User: Which surface of the target, a DUF551 domain-containing protein from Acinetobacter, does this antibody Fv cover?

Target: MEWISVENCLPPVGIPLLLYGQLGFDHGPTQFEGQYSENRGFEGMWASASLVTHWMIRPENPVEKN

Starting Fv: VH: QVQLVQSGAEVKKPGSSVKVSCKASGGSSSNYAISWVRQAPGQGLEWMGGIITTYGSLNYAQKFQGRVTITADESTSTAYMELSSLRSEDTAVYYCARTDLDLGDGYAFHIWGQGTMVTVSS VL: DIQMTQSPSTLSASVGDRVTITCRASQSISDYLAWYQQKPGKAPKLLIYKASSLESGVPSRFSGSGSGTEFTLTISSLQPDDFATYYCQQSHIAPFTFGGGTKVEIK

Predicted starting complex, target first:
Amino acid sequence: MEWISVENCLPPVGIPLLLYGQLGFDHGPTQFEGQYSENRGFEGMWASASLVTHWMIRPENPVEKN
Amino acid sequence: QVQLVQSGAEVKKPGSSVKVSCKASGGSSSNYAISWVRQAPGQGLEWMGGIITTYGSLNYAQKFQGRVTITADESTSTAYMELSSLRSEDTAVYYCARTDLDLGDGYAFHIWGQGTMVTVSS
Amino acid sequence: DIQMTQSPSTLSASVGDRVTITCRASQSISDYLAWYQQKPGKAPKLLIYKASSLESGVPSRFSGSGSGTEFTLTISSLQPDDFATYYCQQSHIAPFTFGGGTKVEIK
């Protein structure tokens, strides 16, 4: 997995992401789930995101191996 | 425009459970949250929790953790809130409300259901 | 949890009056504040989001301002349809708490 710097490019709107930044009141930085929005840029799940420096597409759930 | 239609009023005894439905009609956006907000008679609004349907992500207010269950059925465009171990102080109008997550307006509630009165009495 | 303190709790006014309602957050919510109007027996209706952005279809006499912890809703010239209860709501961090409400009544 490779983190993408926001200085290099920004993700599409509404795609599930992993973000590196501050979630809500948490002292940052940390990893958390979120997305990129039309009006606000990066947002977390159930809380605002701030100081987001890196993102990646959230990996798909694992498939059970035989 | 999306509309939210809720199930009808209910009268319940203490200790029982209630399950309220919230059906969306119109619109086809898949990136939204459904929140549940209640209002006791003559009182203000209280956020109970919600579900982000795209991810199946849940968040419950701590006050209701362990008593509330929020689910969604995407095939019927219906969200559900079930509140267990009912007490008289759970008597309230229960609203579902919707946030479009692509816009990034925070968790403001753009669209509200009509409300469902739940009365808990012995 | 973020507590939202709304004042006044009740406000008497006449048609044509300028009405100002205030809302204070227990900690900074940036501009993640929404305002709702509620009439008896009806669901709340969104008026303002992002502290100052007017929701589609809401009359321009409604305006919002503020950032951080202090916010205001202003009705520039009160109309008969505006007699209702108003709620602020922080939309920043779950649980998305509401103010206690301001009832605007006929003087």

Advisor: It covers a patch of loops and short stretches of strand. Target Trp46 sits among side chains from both VH and VL. CDR-H3 runs along target Gln35 to Asn39, CDR-H2 covers Pro16 and Met45, and VL meets Phe25, Arg40 and Ser48.

All structures and binding effects here are computed predictions, not measurements. Numbering is sequential along each chain. Binder residues carry VH or VL, and unlabelled residues are the target's. The baseline is the best design so far.

User: Would the variant with VH L58S/G104S and VL Y32G bind better or worse than the starting Fv?

Advisor: Worse, by prediction. VL Tyr32 rests against Arg40 and Ser48, and glycine gives up both. VH Ser104 gains a backbone hydrogen bond to Arg40, but CDR-H3 loses backbone bonds to Gln35 and Asn39. VH position 58 only grazes Trp46 either way. The missing aromatic ring is a plausible cause, though it is not isolated.

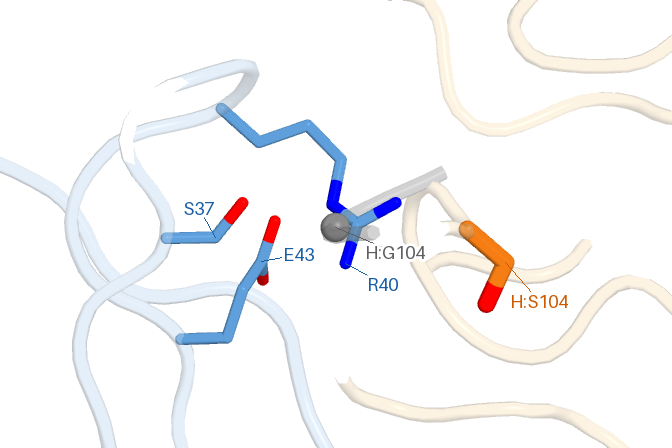
VH G104S near target Ser37, Arg40 and Glu43, with the old side chain in gray, the new in orange and target residues in blue. In every panel, a dashed line is a polar contact in that particular model; the description keeps to bonds found in a majority of the models.

User: Does VH D102Y strengthen or weaken the complex?

Advisor: Neither, as modelled. Like the aspartate, tyrosine touches Val13 and pairs its backbone with that of Glu38. Its added packing on Gly14 and Glu38 brings no clear benefit, suggesting that the backbone matters more here than the side chain.

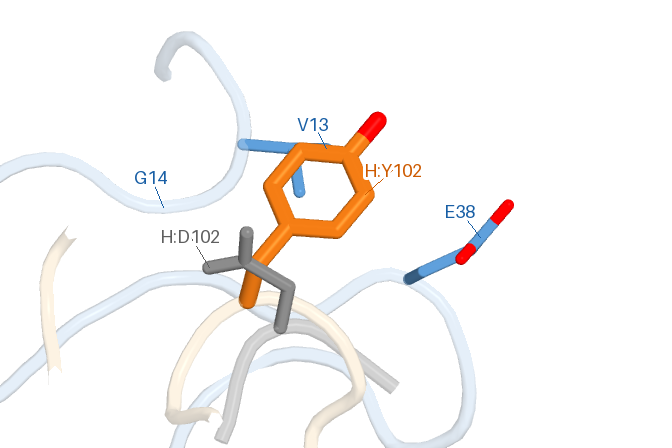
VH D102Y beside target Val13, Gly14 and Glu38.

User: Is the binder improved by VH S57W with VL Q27F/A94Y?

Advisor: It appears not; predicted binding is far worse. In the baseline, VH Ser57 and the VL Ala94 backbone hydrogen-bond to Trp46, while VL Gln27 lies against Phe25. The variant cannot be placed reliably, so its contacts are unknown. Two large rings replacing small residues beside Trp46 may simply leave it too little room.

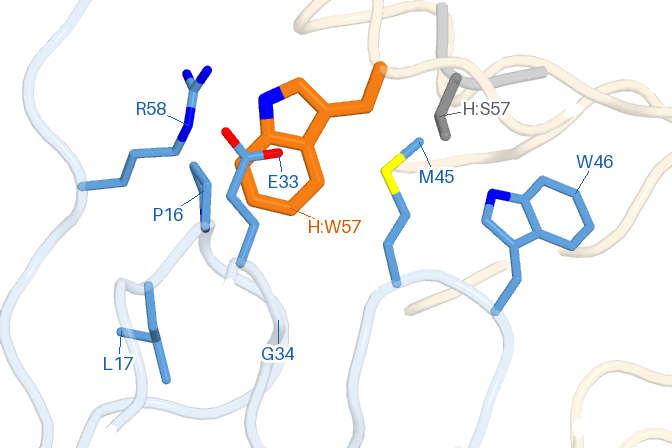
VH S57W with target Glu33, Met45, Trp46 and Arg58.

User: Does VH G104T with VL Y32A/H92E impair binding?

Advisor: Yes, binding is predicted to suffer. VL Glu92 keeps the histidine's hydrogen bonds to Ser48, and VH Thr104 leans on Arg40. However, VL Ala32 has no lasting contact with the target, and the salt bridge from VL Asp31 to Arg40 disappears, as do the CDR-H3 backbone bonds to Gln35 and Asn39. The tyrosine may help hold Arg40 in place.

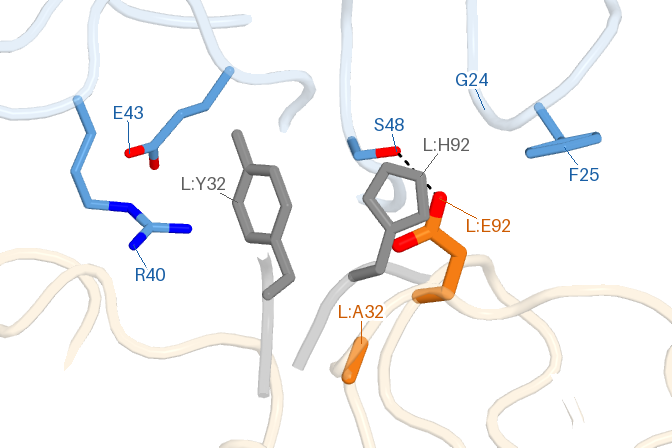
VL Y32A/H92E near target Phe25, Arg40 and Ser48.

User: Would VH D102E with VL Y32M/I93V count as affinity-maturing?

Advisor: No, it erodes predicted affinity. VL Val93 preserves the isoleucine's packing on Gly24, Phe25 and Ala47, but VH Glu102 loses the backbone pairing with Glu38. VL Met32 only brushes Ser48, and the Arg40 salt bridge breaks again. A flexible chain seems a poor substitute for tyrosine's flat face, although the other changes may share the blame.

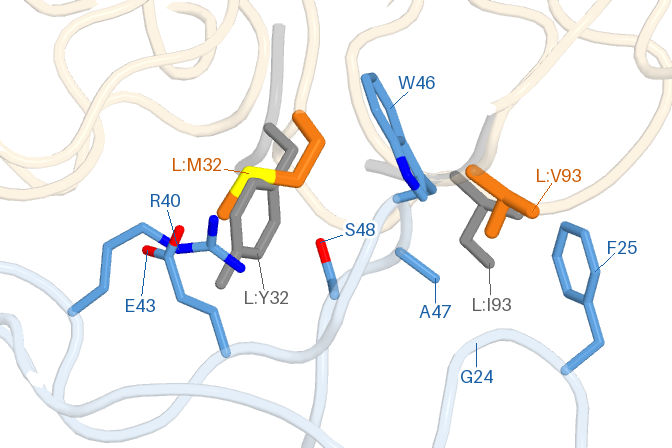
VL Y32M/I93V near target Phe25, Arg40, Ala47 and Ser48.

User: How would VH Y55F/L101E/Y107I compare with the baseline?

Advisor: It is expected to bind worse. VH Tyr107 packs on Trp46 and hydrogen-bonds to its backbone, whereas isoleucine scarcely reaches Gly44 and Met45. VH Glu101 loses the leucine's backbone bond to Gln35. VH Phe55 stays on Pro16, trading Met45 for Arg58 and Asn61. The loosened CDR-H3 contacts are a likely cost, and the starting Fv remains the baseline.

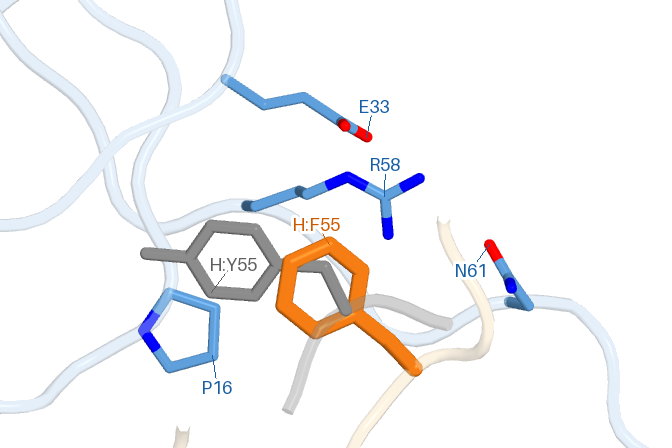
VH Y55F near target Pro16, Arg58 and Asn61, with the old binder laid onto the new pose.

User: Does VH Y107R strengthen or weaken the complex?

Advisor: It strengthens the predicted complex and becomes the baseline. Arginine gives up the tyrosine's hold on Trp46, but forms a salt bridge with Glu43, hydrogen-bonds to Ser48 and the Gly44 backbone, and packs on Ala47. VL Tyr32 now bonds to Glu43 too. A long, positive side chain apparently suits this acidic, polar spot well enough to outweigh hydrogen bonds lost at Gln35 and Asn39.

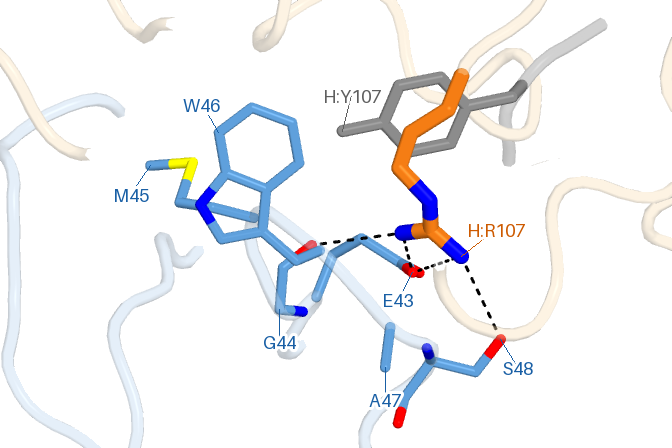
VH Y107R among target Glu43, Gly44, Trp46, Ala47 and Ser48.

User: Does VH I51V improve the binder?

Advisor: It appears not; predicted binding is about the same. Isoleucine and valine both make only glancing contact with Trp46, so removing one carbon probably alters little that the target meets.

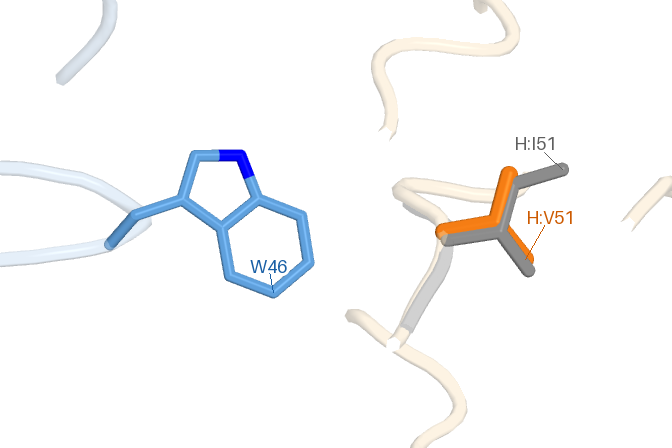
VH I51V near target Trp46.

User: Does VH Y55K/N59S/G104K impair binding?

Advisor: Yes, in the prediction it does. VH Lys55 keeps the tyrosine's contacts with Pro16, Arg58 and Asn61 and adds a salt bridge to Glu60. VH Ser59 touches Trp46 as the asparagine does, and VH Lys104 gains a backbone bond to Arg40. These contacts do not explain the decline, but they show that a new salt bridge guarantees nothing.

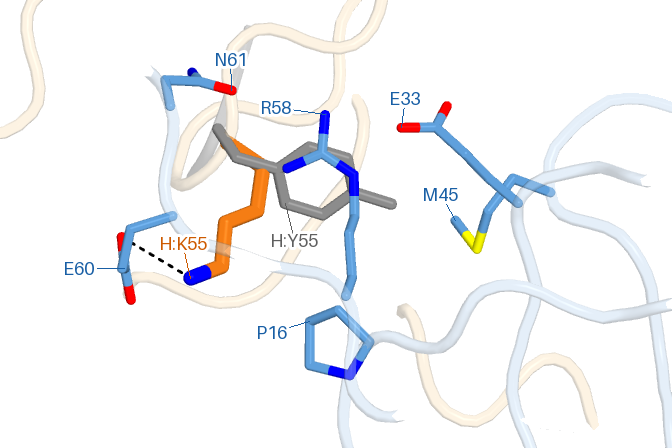
VH Y55K near target Pro16, Arg58, Glu60 and Asn61.

User: Would VL S30G mature affinity?

Advisor: No, computed affinity stays flat. The serine lies against Phe25 and glycine nearly loses touch, while VL Ile93 and VL Ala94 pick up packing on Gly24 and Trp46. The serine's contact looks dispensable, but the change is not kept.

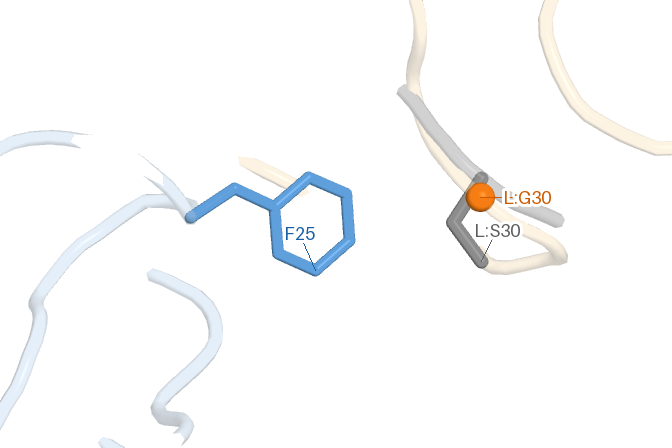
VL S30G beside target Phe25.

User: Would the VH N59V variant bind better or worse?

Advisor: Neither; it is predicted to match the baseline. Valine packs on Trp46 just as asparagine does, which suggests that this contact does not depend on a polar side chain.

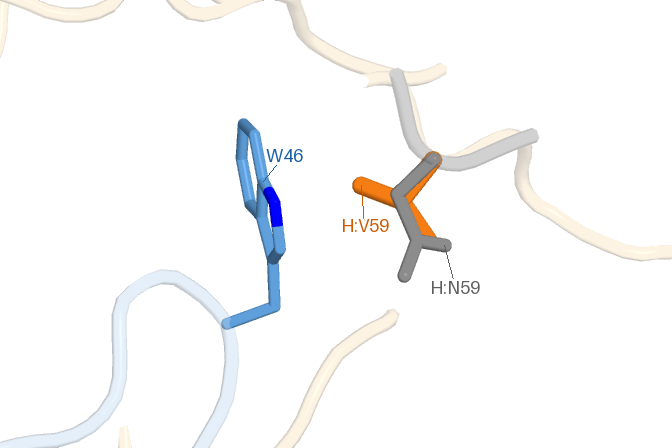
VH N59V beside target Trp46.

User: What does VH S57N with VL S28E/F96L do to the complex?

Advisor: It weakens the modelled complex. VH Asn57 retains the serine's hydrogen bonds to Glu33 and Trp46, and VL position 28 stays clear of the target. VL Phe96, however, packs on Trp46, and leucine falls short of it. Losing that aromatic partner is the most evident explanation, though it is not tested alone.

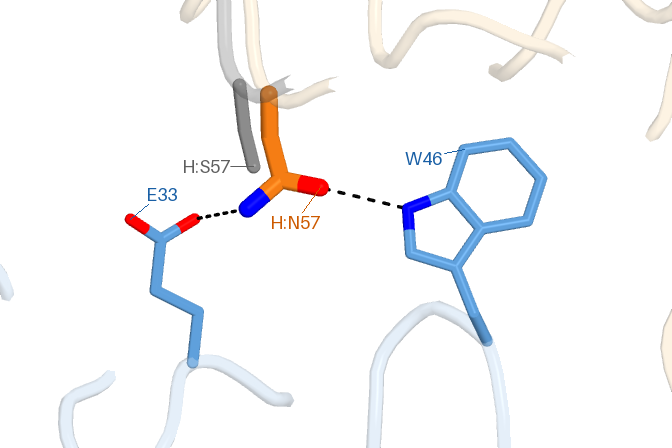
VH S57N with target Glu33 and Trp46.

User: Is the binder improved by VH A33I/D102V with VL H92F?

Advisor: It appears so in the prediction, and all three changes join the baseline. VH Ile33 reaches Met45 and Trp46, which alanine does not. VL Phe92 gives up the histidine's side-chain hydrogen bond to Ser48 but packs against it, keeping the backbone pairing and the contacts with Gly24 and Phe25. VH Asp102 only skims Gln35 in the preceding baseline, and valine makes no stable contact. Added hydrophobic packing plausibly helps, but no single change can claim the gain.

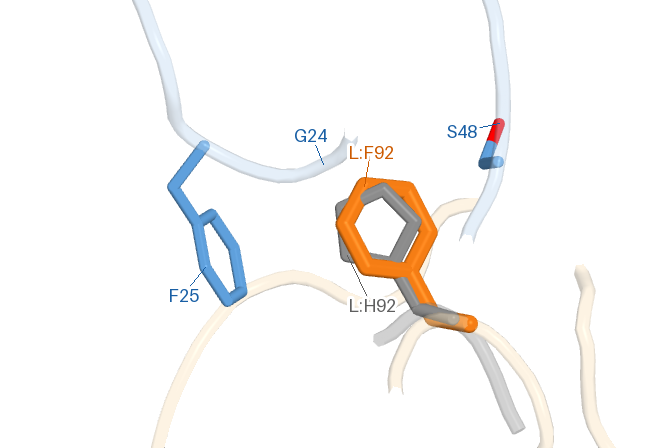
VL H92F beside target Gly24, Phe25 and Ser48.

User: Does VH I33M/L103G with VL S52D impair binding?

Advisor: No, it improves predicted binding, and this variant becomes the baseline. VH Leu103 hardly meets Ser37 and Arg40, whereas glycine makes a backbone hydrogen bond to Asn39. VH Leu101 regains its bond to Gln35, and VH Tyr55 gains one to Glu33. VH Met33 keeps Trp46 but lets go of Met45, while VL position 52 remains off the interface. Glycine may let CDR-H3 settle against the target, though the effects cannot be separated.

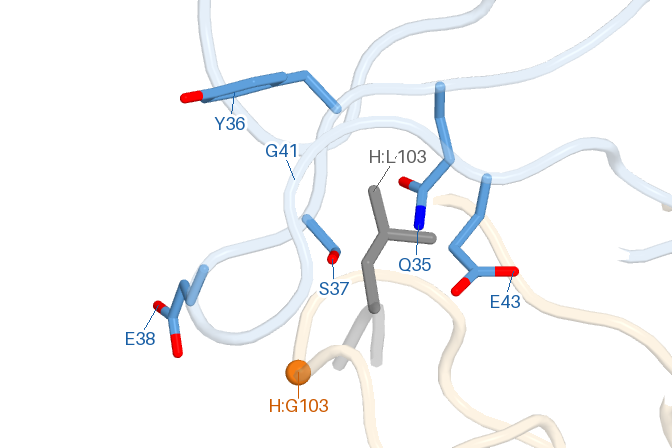
VH L103G near target Gln35, Ser37 and Glu38.

User: Would VH I52L/S57T/N59I be considered affinity-maturing?

Advisor: No, predicted affinity falls sharply. VH Leu52 still packs on Met45 and Trp46, and VH Ile59 on Trp46. But VH Thr57 bonds only to Glu33, losing the serine's bond to Trp46. VH Trp47 also parts from Trp46, and VH Tyr55 from Glu33. Even these conservative changes seem to disturb a close fit.

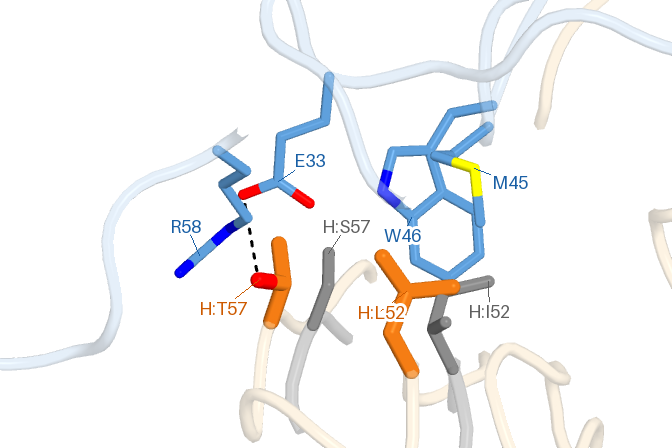
VH I52L/S57T near target Glu33, Met45 and Trp46.

User: Would VH I52L/T54S/S57T bind better or worse than the baseline?

Advisor: Worse, as predicted, though less severely than the previous variant. VH Thr57 again lacks the bond to Trp46, and VH Trp47 and VH Tyr55 lose the same contacts. VH Leu52 now touches only Met45, and VH Ser54 loses the threonine's faint contact with Pro16. The recurring losses implicate the shared I52L/S57T pair without showing which member is responsible.

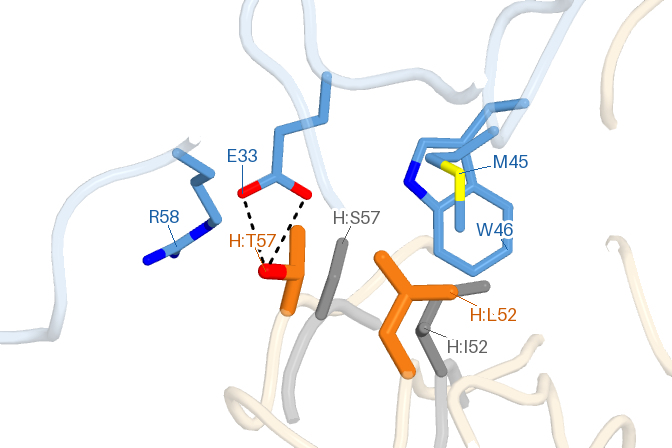
VH I52L/S57T with target Glu33, Met45, Trp46 and Arg58.

User: Which design comes out best, and what does this target want from a binder?

Advisor: The best carries VH A33M/D102V/L103G/Y107R and VL S52D/H92F. It is predicted to bind far better than the starting Fv, with a confidently modelled interface.

Final Fv: VH: QVQLVQSGAEVKKPGSSVKVSCKASGGSSSNYMISWVRQAPGQGLEWMGGIITTYGSLNYAQKFQGRVTITADESTSTAYMELSSLRSEDTAVYYCARTDLVGGDGRAFHIWGQGTMVTVSS VL: DIQMTQSPSTLSASVGDRVTITCRASQSISDYLAWYQQKPGKAPKLLIYKADSLESGVPSRFSGSGSGTEFTLTISSLQPDDFATYYCQQSFIAPFTFGGGTKVEIK

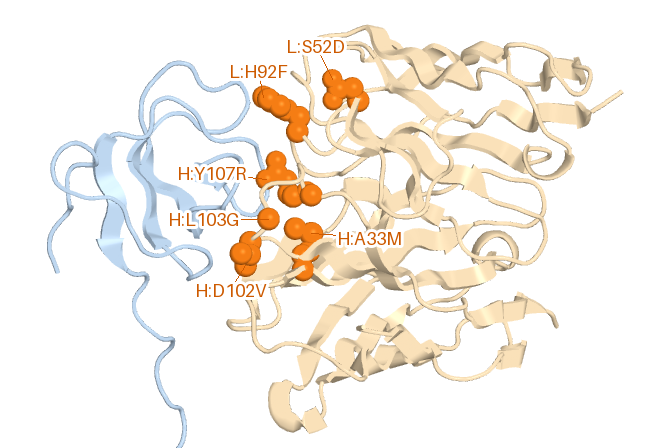
The whole final complex, with the target in pale blue, the binder in pale orange and side chains that differ from the start as orange spheres.

The predictions favor a close, largely hydrophobic enclosure for Trp46, built from VH Met33, Trp47 and Ile52 and VL Ala94 and Phe96, with a small VH Ser57 supplying a hydrogen bond. They favor arginine at VH 107 facing Glu43, the only gain traced to a single change. Aromatic rings suit VL 32, against Arg40, Glu43 and Ser48, and VL 92, against Phe25 and Ser48, while an acidic VL Asp31 pairs with Arg40. VH 101 to 104 bind Gln35 and Glu38 to Arg40 largely through their backbone, with glycine favored at 103 and 104.

Individual changes at VH 51, 59 and 102 and VL 30 are tolerated. The predictions argue against bulky rings at VH 57 and VL 94, the VH I52L/S57T pair, and removing the rings at VL 32 or 96, although each of those warnings comes from variants with several changes.